The target is a DUF7669 domain-containing protein from Deinococcus. Its binding site combines one face of the N-terminal helix with a largely nonpolar stretch near the C-terminus.

Target sequence: MTCRDEILSVIRRLIQDRPDGEFGLSEVIQAMRTERSPYHKGTIMSYITSFMCANAPSARYRKYNDLERVGRGRYRLREPHWLPS

Starting antibody Fv: VH: DVQLQESGPSLVKPSQTLSLTCSVTGDSVSRDYWSWIRKFPGNRLEYMGYVSSDGNTYYNPSLKSRISITRDTSKNQYYLDLNSVTTEDTATYYCANLKRAYWGQGTLVTVSA VL: DIVLTQSPATLSVTPGNSVSLSCRASQSVFKDLHWYQQKSHESPRLLIKFASTLVSGIPSRFSGSGSGTDFTLSINSVETEDFGMYFCQQALRLPLTFGGGTKLEIK

Computed backbone of the complex, before any changes:
């Protein structure tokens, strides 16, 4: 179980009742801190802004297509909402 | 008010293809994820797979490529085909939208010679 | 696959008493664990999503707790309509998997 798995789990809970499915980077960081995640803030940021973001400004570090950036610090879940891809 | 309804044969012979239809009213199969789940005798539930809004599919590896899930958006239906069935495929089959927590009533399919 | 182990397999209770049902995951599912009720001749009904969020329309006597590998469904003051099967389901990884169920029956 990985940092990506934890991030996706948090995102699904954050957006479960949001019609637009959007969330903020800071919301995920705060939720993971509240839940005592072992991952550092910088690691979480790198995953959301880069590794997991399909339309990140640079594809150099992109590994997954889970997220779409929809504004400054704002993201949407691209893949299955309740089902992992 | 969303309703899902399974339909198809209740008896299938071994080696044949089990084919089921899920008819959806009150929502569109062109959106979200639409799943098939089955419950074996003895109450064991197995997730079979889904078809998504983009037509992409997922199939449980346990079904070893015997499964196909398709949809027809003009009829607002989606389908399960399970090839080469054996008596071990006897189960109650459900169609479901798990995100919205909508389930069909279930249809028992018996595989018997 | 992530295995979910429910215990006990059968739980006999007198209406009015409270019960707790256990679900344990073979590896962490964080909070991606849902609880369903299934009565005889009915389809599954979602009770609790994400370990602890009560679904709209479900009586408040139902509650869920836990994270990681150990989860509990609690029913405060069981009513006669509560008898039936209860399943947990993880939503972290495909294939989605279900527990073997707990049968709640009248004592």
């Amino acid at each position: 179980m990985t940092c990506r798995d934890e991030i996706l789990s948090v995102i699904r809970r954050l957006i479960q009742d949001r019609p637009d499915g959007e969330f903020g980077l800071s919301e995920v960081i705060q939720a993971m801190r509240t839940e005592r995640s072992p991952y550092h803030k910088g690691t979480i940021m790198s995953y959301i802004t880069s590794f997991m973001c399909a339309n990140a400004p640079s594809a150099r570090y992109r590994k997954y297509n889970d997220l779409e950036r929809v504004g400054r610090g704002r993201y949407r879940l691209r893949e299955p909402h309740w089902l992992p891809s | 008010d969303v309703q899902l309804q399974e339909s198809g044969p209740s008896l299938v012979k071994p080696s044949q293809t089990l084919s089921l239809t899920c008819s959806v009213t009150g929502d569109s199969v062109s959106r979200d994820y639409w799943s098939w789940i089955r419950k074996f005798p003895g109450n064991r539930l197995e997730y079979m797979g889904y078809v998504s809004s983009d037509g992409n599919t997922y199939y449980n590896p346990s079904l070893k490529s015997r499964i196909s899930i398709t949809r027809d958006t003009s009829k607002n239906q989606y389908y399960l085909d399970l090839n080469s069935v054996t008596t071990e495929d006897t189960a109650t089959y459900y169609c479901a939208n798990l995100k919205r927590a909508y389930w069909g009533q279930g249809t028992l399919v018996t595989v018997s010679a | 696959d992530i295995v979910l182990t429910q215990s006990p397999a059968t739980l006999s209770v007198t209406p009015g008493n409270s019960v707790s049902l256990s679900c344990r995951a073979s590896q962490s599912v964080f909070k991606d664990l849902h609880w369903y009720q299934q009565k005889s001749h009915e389809s599954p009904r979602l009770l609790i999503k994400f370990a602890s969020t009560l679904v709209s329309g479900i009586p408040s006597r139902f509650s869920g707790s836990g994270s990681g590998t150990d989860f509990t469904l609690s029913i405060n003051s069981v009513e006669t309509e509560d008898f039936g099967m209860y399943f947990c389901q993880q939503a972290l990884r495909l294939p989605l998997t279900f527990g073997g169920g707990t049968k709640l029956e009248i004592k």

Binder residues carry the prefix H: (heavy) or L: (light), target residues carry none, and numbering is sequential along each chain. All structures and effects on binding are computed rather than measured.

## Variant 1

The H:Y50D + L:F30P variant is predicted to bind far less avidly than the starting design. Originally, H:Tyr50 rests against Leu83 and L:Phe30 covers Met1, Asp5, Glu6 and Ser9. The variant cannot be placed reliably, plausibly because it removes nonpolar cover from both halves of the site.

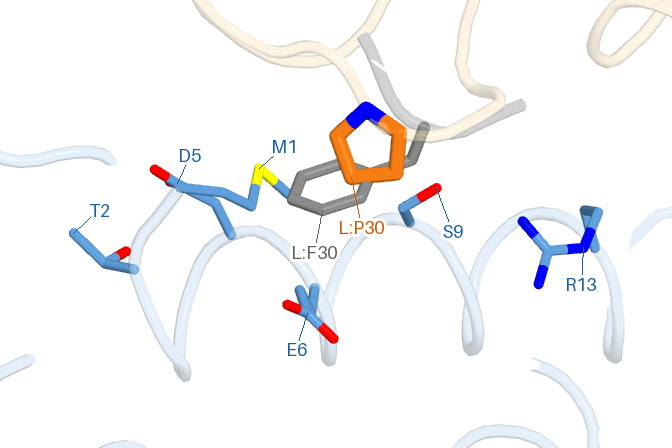
L:F30P, with the old side chain gray, the new one orange, and target residues including Met1, Asp5, Glu6 and Ser9 blue. Dashes in these pictures mark polar contacts in a single prediction; the discussion ignores those that don't recur across predictions.

## Variant 2

In the L:S28N + L:L92A variant, predicted recognition is about unchanged, and the starting design remains the current lead. L:Asn28 grazes Met1 as serine does, while L:Ala92 trades leucine's packing against Met1 for glancing contacts with Met1 and Pro84. That packing appears dispensable.

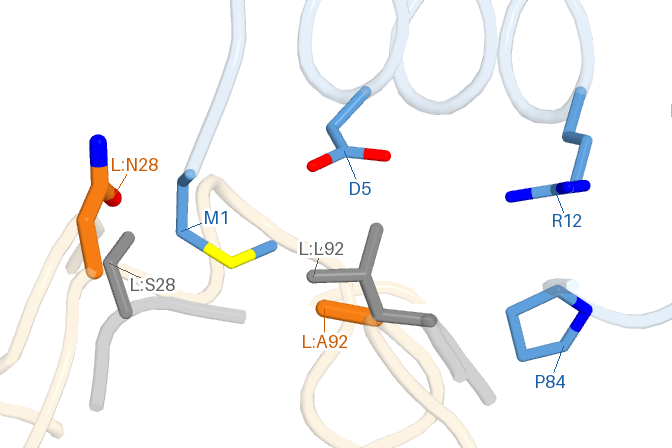
L:S28N + L:L92A with Met1 and Pro84.

## Variant 3

When introduced into this binder, H:D32R + L:L96P is predicted to impair binding severely. In the current lead, H:Asp32 has no consistent partner, whereas L:Leu96 meets Leu83. No dependable complex emerges; proline may remove that contact and distort CDR-L3.

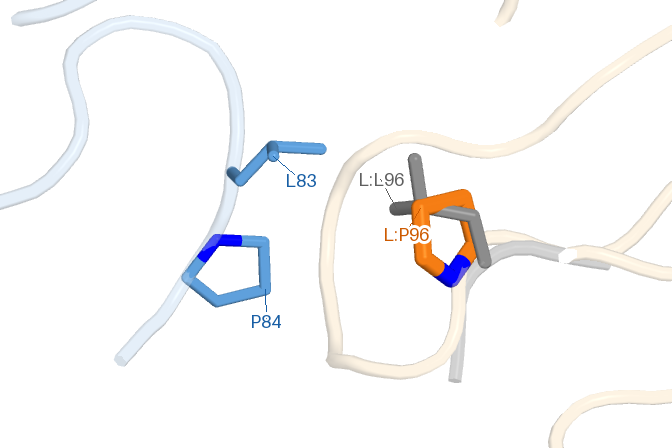
L:L96P with Leu83 and Pro84, overlaid on the earlier pose.

## Variant 4

The H:D54K + L:V55L + L:L92M + L:R93S variant is expected to bind less avidly than the current lead, and its placement is uncertain. Of the replaced residues, only L:Leu92 and L:Arg93 engage the target: both touch Met1, and the arginine forms a salt bridge with Asp5. Losing that charge pair is a plausible cost.

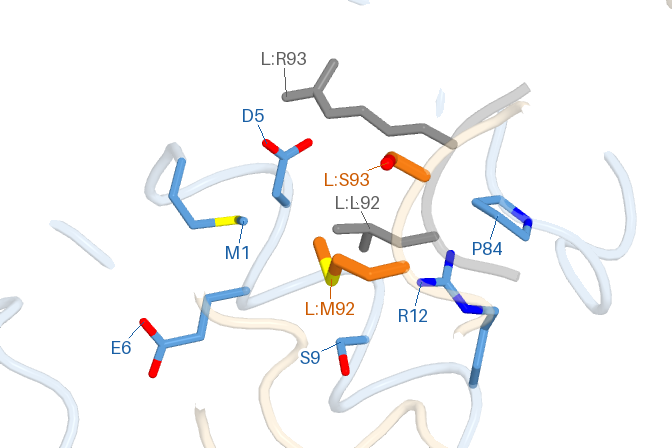
L:L92M + L:R93S with Met1 and Asp5.

## Variant 5

In the L:D32E + L:A91L variant, predicted recognition is poorer. L:Asp32 hydrogen-bonds to Ser9 and pairs with Arg12, while L:Ala91 skims Arg12, Trp82 and Pro84. The new contacts are unresolved, but glutamate keeps the charge, suggesting that added length or bulk fits badly here.

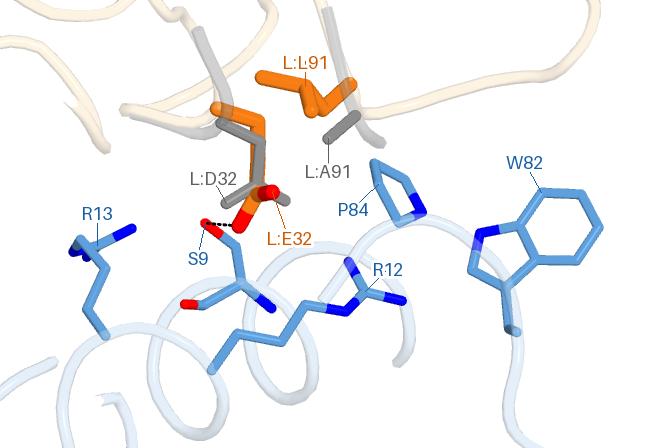
L:D32E + L:A91L with Ser9, Arg12, Trp82 and Pro84.

## Variant 6

Introducing L:S28D + L:F30Y is predicted to weaken binding sharply, leaving no reliable pose. L:Ser28 lies near Met1, and L:Phe30 lies against a patch that includes Asp5 and Glu6. An added acid could be repelled there, or the tyrosine hydroxyl could be hard to accommodate.

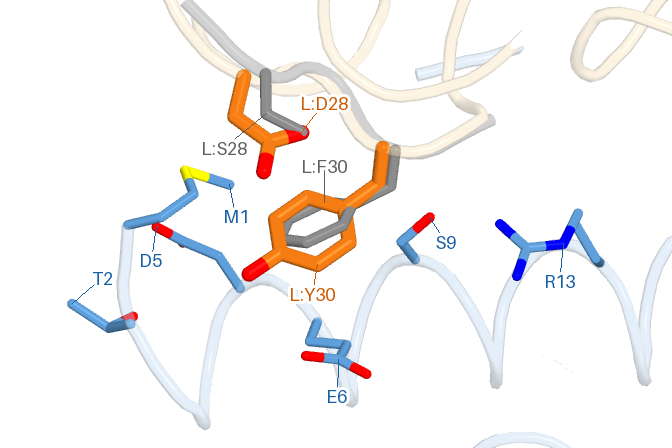
L:S28D + L:F30Y with Met1, Asp5, Glu6 and Ser9.

## Variant 7

The L:F30I + L:L92V variant is predicted to bind more avidly and becomes the current lead. L:Ile30 still covers Met1, Asp5, Glu6 and Ser9, and L:Val92 still meets Met1, although L:Leu96 loses Leu83. The contacts alone do not explain the gain; smaller, branched side chains may sit more snugly against the helix.

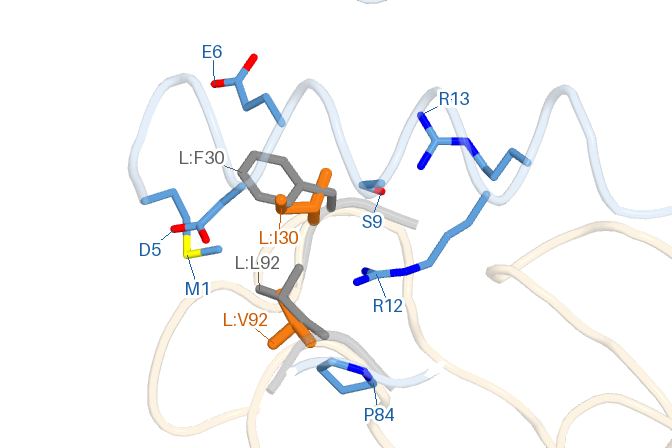
L:F30I + L:L92V with Met1, Asp5, Glu6 and Ser9.

## Variant 8

In the H:Y33F + L:D32N + L:F50L + L:L94F variant, predicted recognition is much poorer, with no trustworthy placement. In the current lead, H:Tyr33 hydrogen-bonds to the backbone of Glu79, Pro80 and His81, L:Phe50 spans Arg12, Arg13 and Gln16, and L:Leu94 meets Pro84. All three change as L:Asn32 removes the charge facing Arg12, so no single cause stands out.

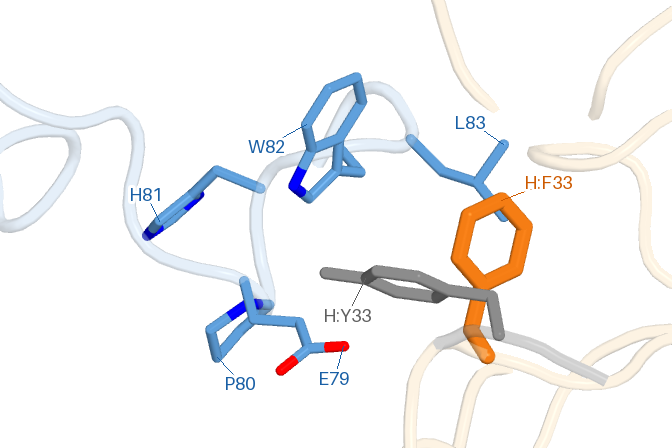
H:Y33F with Glu79 through Leu83, overlaid on the earlier pose.

## Variant 9

In this binder, H:S35G + H:D54R + L:K31P + L:R93K is expected to impair binding greatly. The original heavy-chain residues make little or no contact, whereas L:Lys31 lies along Arg13 and L:Arg93 pairs with Asp5. The complex is poorly defined; proline may bend CDR-L1, and lysine may not reproduce arginine's geometry.

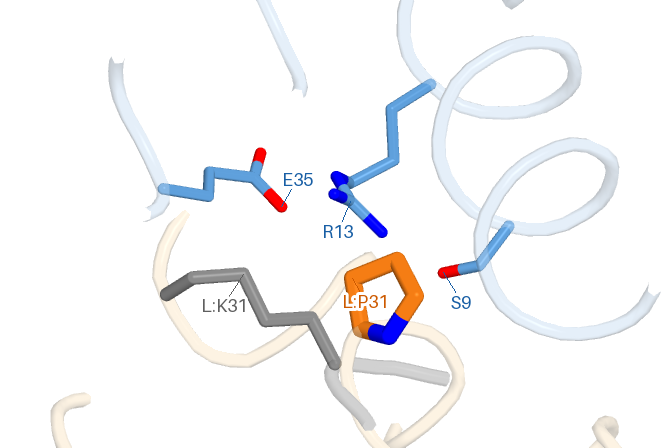
L:K31P with Ser9, Arg13 and Glu35, overlaid on the earlier pose.

## Variant 10

The L:S28E + L:K31R variant is predicted to bind much less avidly than the current lead, where L:Ser28 touches Met1 and L:Lys31 touches Arg13. Its own contacts are uncertain. Another acid near the helix's acidic end may be unfavorable, as may a bulkier cation beside Arg13.

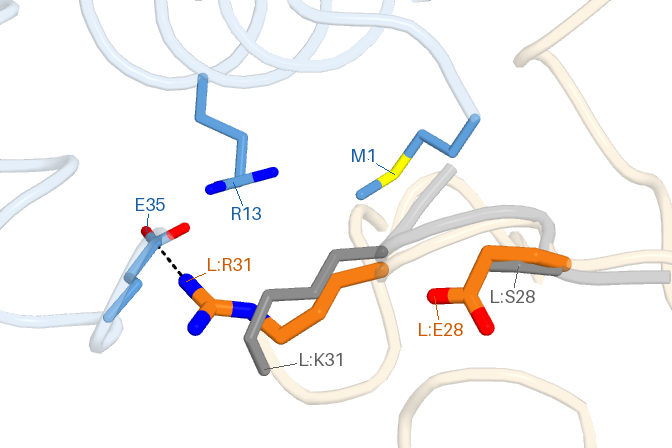
L:S28E + L:K31R with Met1, Arg13 and Glu35.

## Variant 11

In the L:D32W + L:V92Y + L:R93N + L:L94W variant, predicted recognition is far poorer, and no convincing complex forms. The changes remove the salt-bridge partners of both Arg12 and Asp5. Large rings may also crowd Met1 and Pro84, where L:Val92 and L:Leu94 sit in the current lead.

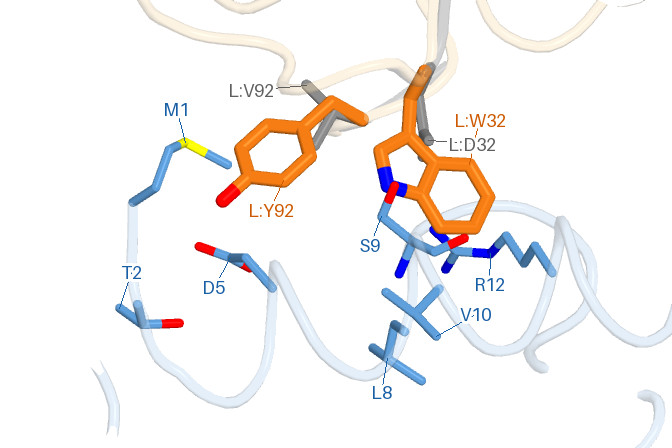
L:D32W + L:V92Y with Met1, Asp5, Ser9 and Arg12, overlaid on the earlier pose.

## Variant 12

Introducing L:S28D + L:L94Y is predicted to impair binding. L:Asp28 keeps the Met1 contact, but L:Tyr94 meets His81 in place of leucine's partner, Pro84. The binder shifts, H:Tyr33 loses its hydrogen bond to the Pro80 backbone, and L:Leu96 leaves Pro84. The larger ring may disturb the fit against the C-terminal stretch.

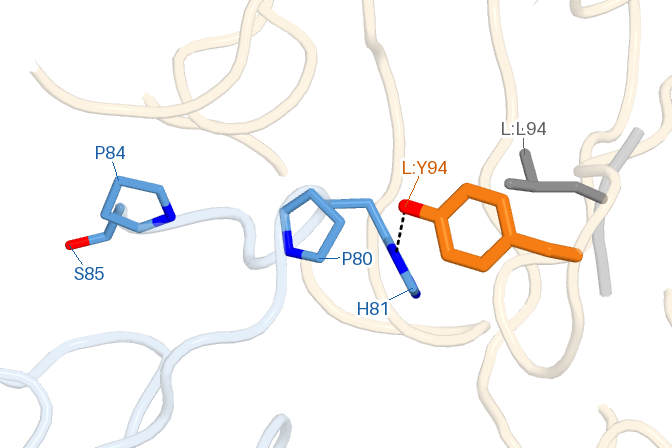
L:L94Y with His81, Pro84 and Ser85.

## Variant 13

The H:Y33I + H:S52A variant is expected to bind more avidly, and both changes are carried forward. H:Ile33 gives up tyrosine's hydrogen bonds to the target backbone and its Trp82 contact, and nestles against Glu79, Pro80 and Leu83. Neither H:Ser52 nor H:Ala52 makes consistent contact. Compact nonpolar packing may outweigh the lost bonds, although an indirect effect of alanine remains possible.

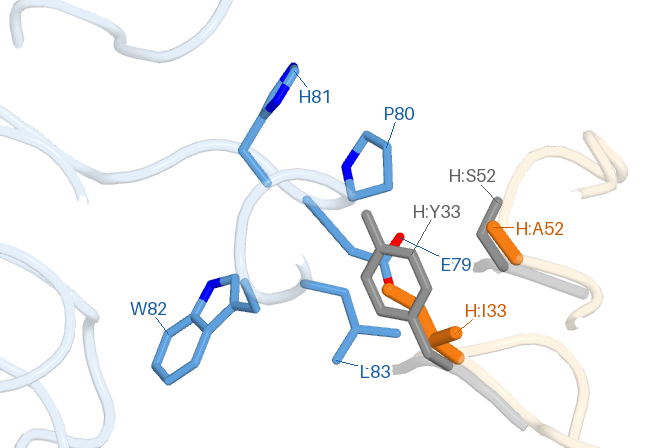
H:Y33I + H:S52A with Glu79 through Leu83.

## Variant 14

In the H:I33Y + H:A52S + L:I30F + L:R93T variant, predicted recognition is much poorer, and the pose is unreliable. Rings return where isoleucines meet Pro80 and the N-terminal helix, and threonine cannot form the Asp5 salt bridge. The reversions and the lost charge may both contribute.

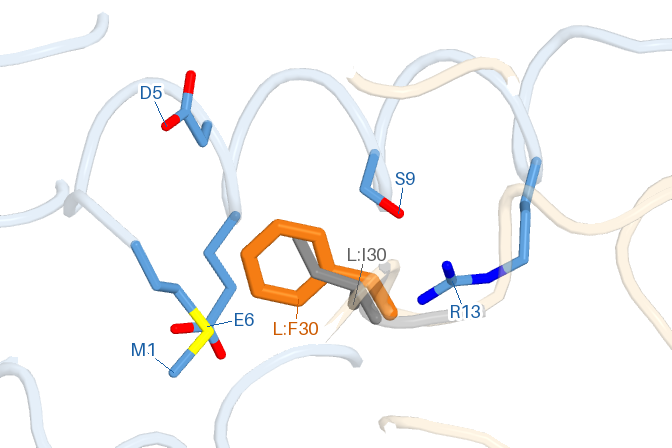
L:I30F with Met1, Asp5, Glu6 and Ser9.

## Variant 15

When introduced together, H:D32R + H:D54R + L:T53Q + L:V92L is predicted to improve binding, and this variant becomes the current lead. Replacing H:Asp32 sacrifices a backbone hydrogen bond to Glu79 but removes a like charge beside it, and both new arginines brush that glutamate. L:Gln53 turns threonine's marginal contact with Gln16 into a hydrogen bond, while L:Leu92, like valine, touches the target only lightly. Better charge matching and the new bond may outweigh L:Lys49 losing its Asp17 salt bridge and its packing against Gln16.

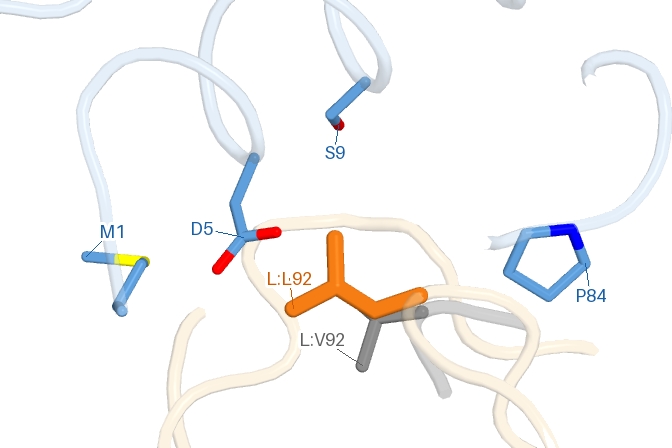
L:V92L with Met1, Asp5, Ser9 and Pro84.

## Variant 16

The H:R31H + H:R32Y + H:I33R + H:S53D variant is predicted to bind less avidly than the current lead. H:Ser53 hydrogen-bonds to Glu79, whereas H:Asp53 confronts it with a like charge, and the light contacts from H:Arg31 and H:Arg32 disappear. H:Arg33 gains Trp82 and a hydrogen bond to the Pro80 backbone but leaves Glu79 and Leu83, and L:Leu96 loses Pro84. A poorer match to Glu79 probably contributes.

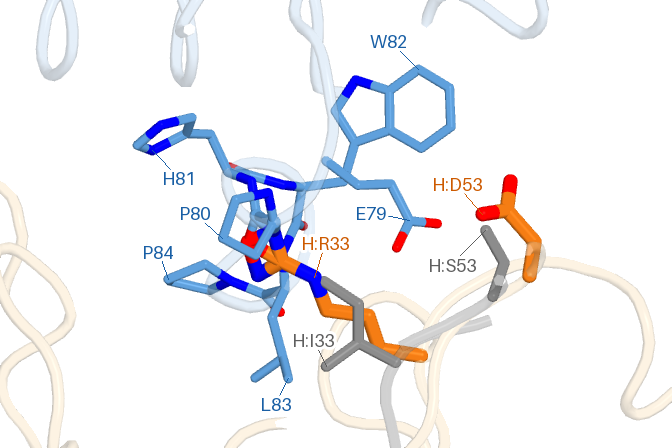
H:I33R + H:S53D with Glu79, Pro80, Trp82 and Leu83.

## Variant 17

In the H:S35T + L:A91N + L:L92F + L:R93S variant, predicted recognition is far poorer, with no well-defined complex. H:Ser35, L:Ala91 and L:Leu92 only skim the target, yet larger replacements may crowd the interface. Serine again removes the salt bridge from L:Arg93 to Asp5.

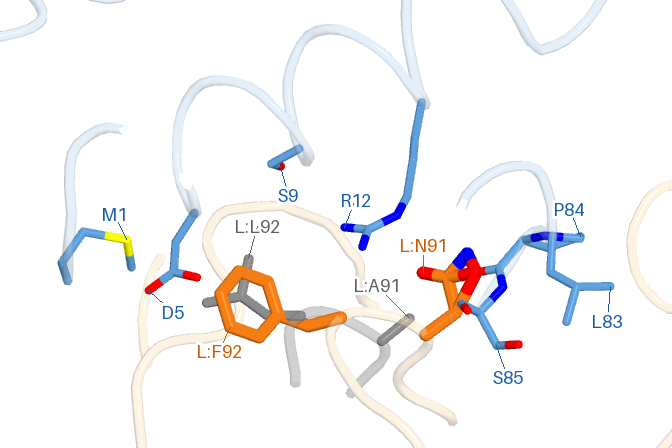
L:A91N + L:L92F with Asp5, Ser9, Arg12 and Pro84.

## Final design

The best design is variant 15, which differs from the start by H:D32R + H:Y33I + H:S52A + H:D54R + L:F30I + L:T53Q. It is predicted to bind far better than the starting design, and its interface is modelled with moderate confidence.

Final sequence: VH: DVQLQESGPSLVKPSQTLSLTCSVTGDSVSRRIWSWIRKFPGNRLEYMGYVASRGNTYYNPSLKSRISITRDTSKNQYYLDLNSVTTEDTATYYCANLKRAYWGQGTLVTVSA VL: DIVLTQSPATLSVTPGNSVSLSCRASQSVIKDLHWYQQKSHESPRLLIKFASQLVSGIPSRFSGSGSGTDFTLSINSVETEDFGMYFCQQALRLPLTFGGGTKLEIK

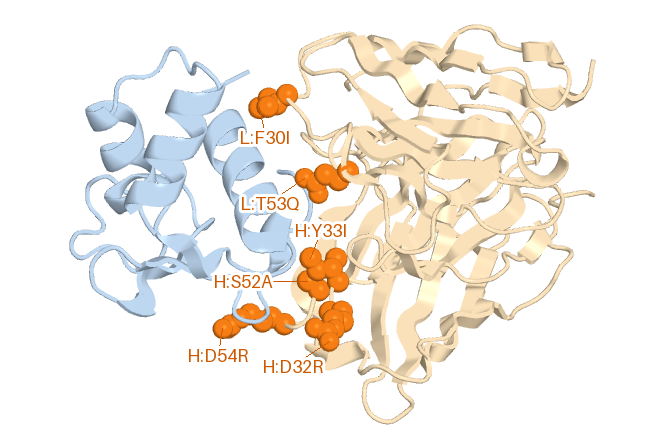
The final complex, with the target pale blue, the binder pale orange and side chains that differ from the start as orange spheres.

## What the target favors

Because every variant combines changes, preferences at single positions are inferences. Along the N-terminal helix, the predictions favor L:Asp32 against Ser9 and Arg12, and L:Arg93 against Asp5; every variant replacing either fares worse, even when the charge is kept. They also favor a branched aliphatic residue, L:Ile30, against Met1 and its neighbors, the L:Phe50 ring across Arg12 and Arg13, and a hydrogen-bond partner for Gln16 such as L:Gln53.

At the C-terminal stretch, they favor aliphatic packing by H:Ile33, L:Leu94 and L:Leu96, with H:Lys99 against Trp82. Glu79 is best matched by hydrogen bonds from H:Ser53 and positive charge nearby. The predictions disfavor acids replacing L:Ser28 or H:Ser53, prolines introduced into the contacting light-chain loops, added bulk at L:Ala91, and aromatic rings replacing L:Ile30, L:Leu92 or L:Leu94.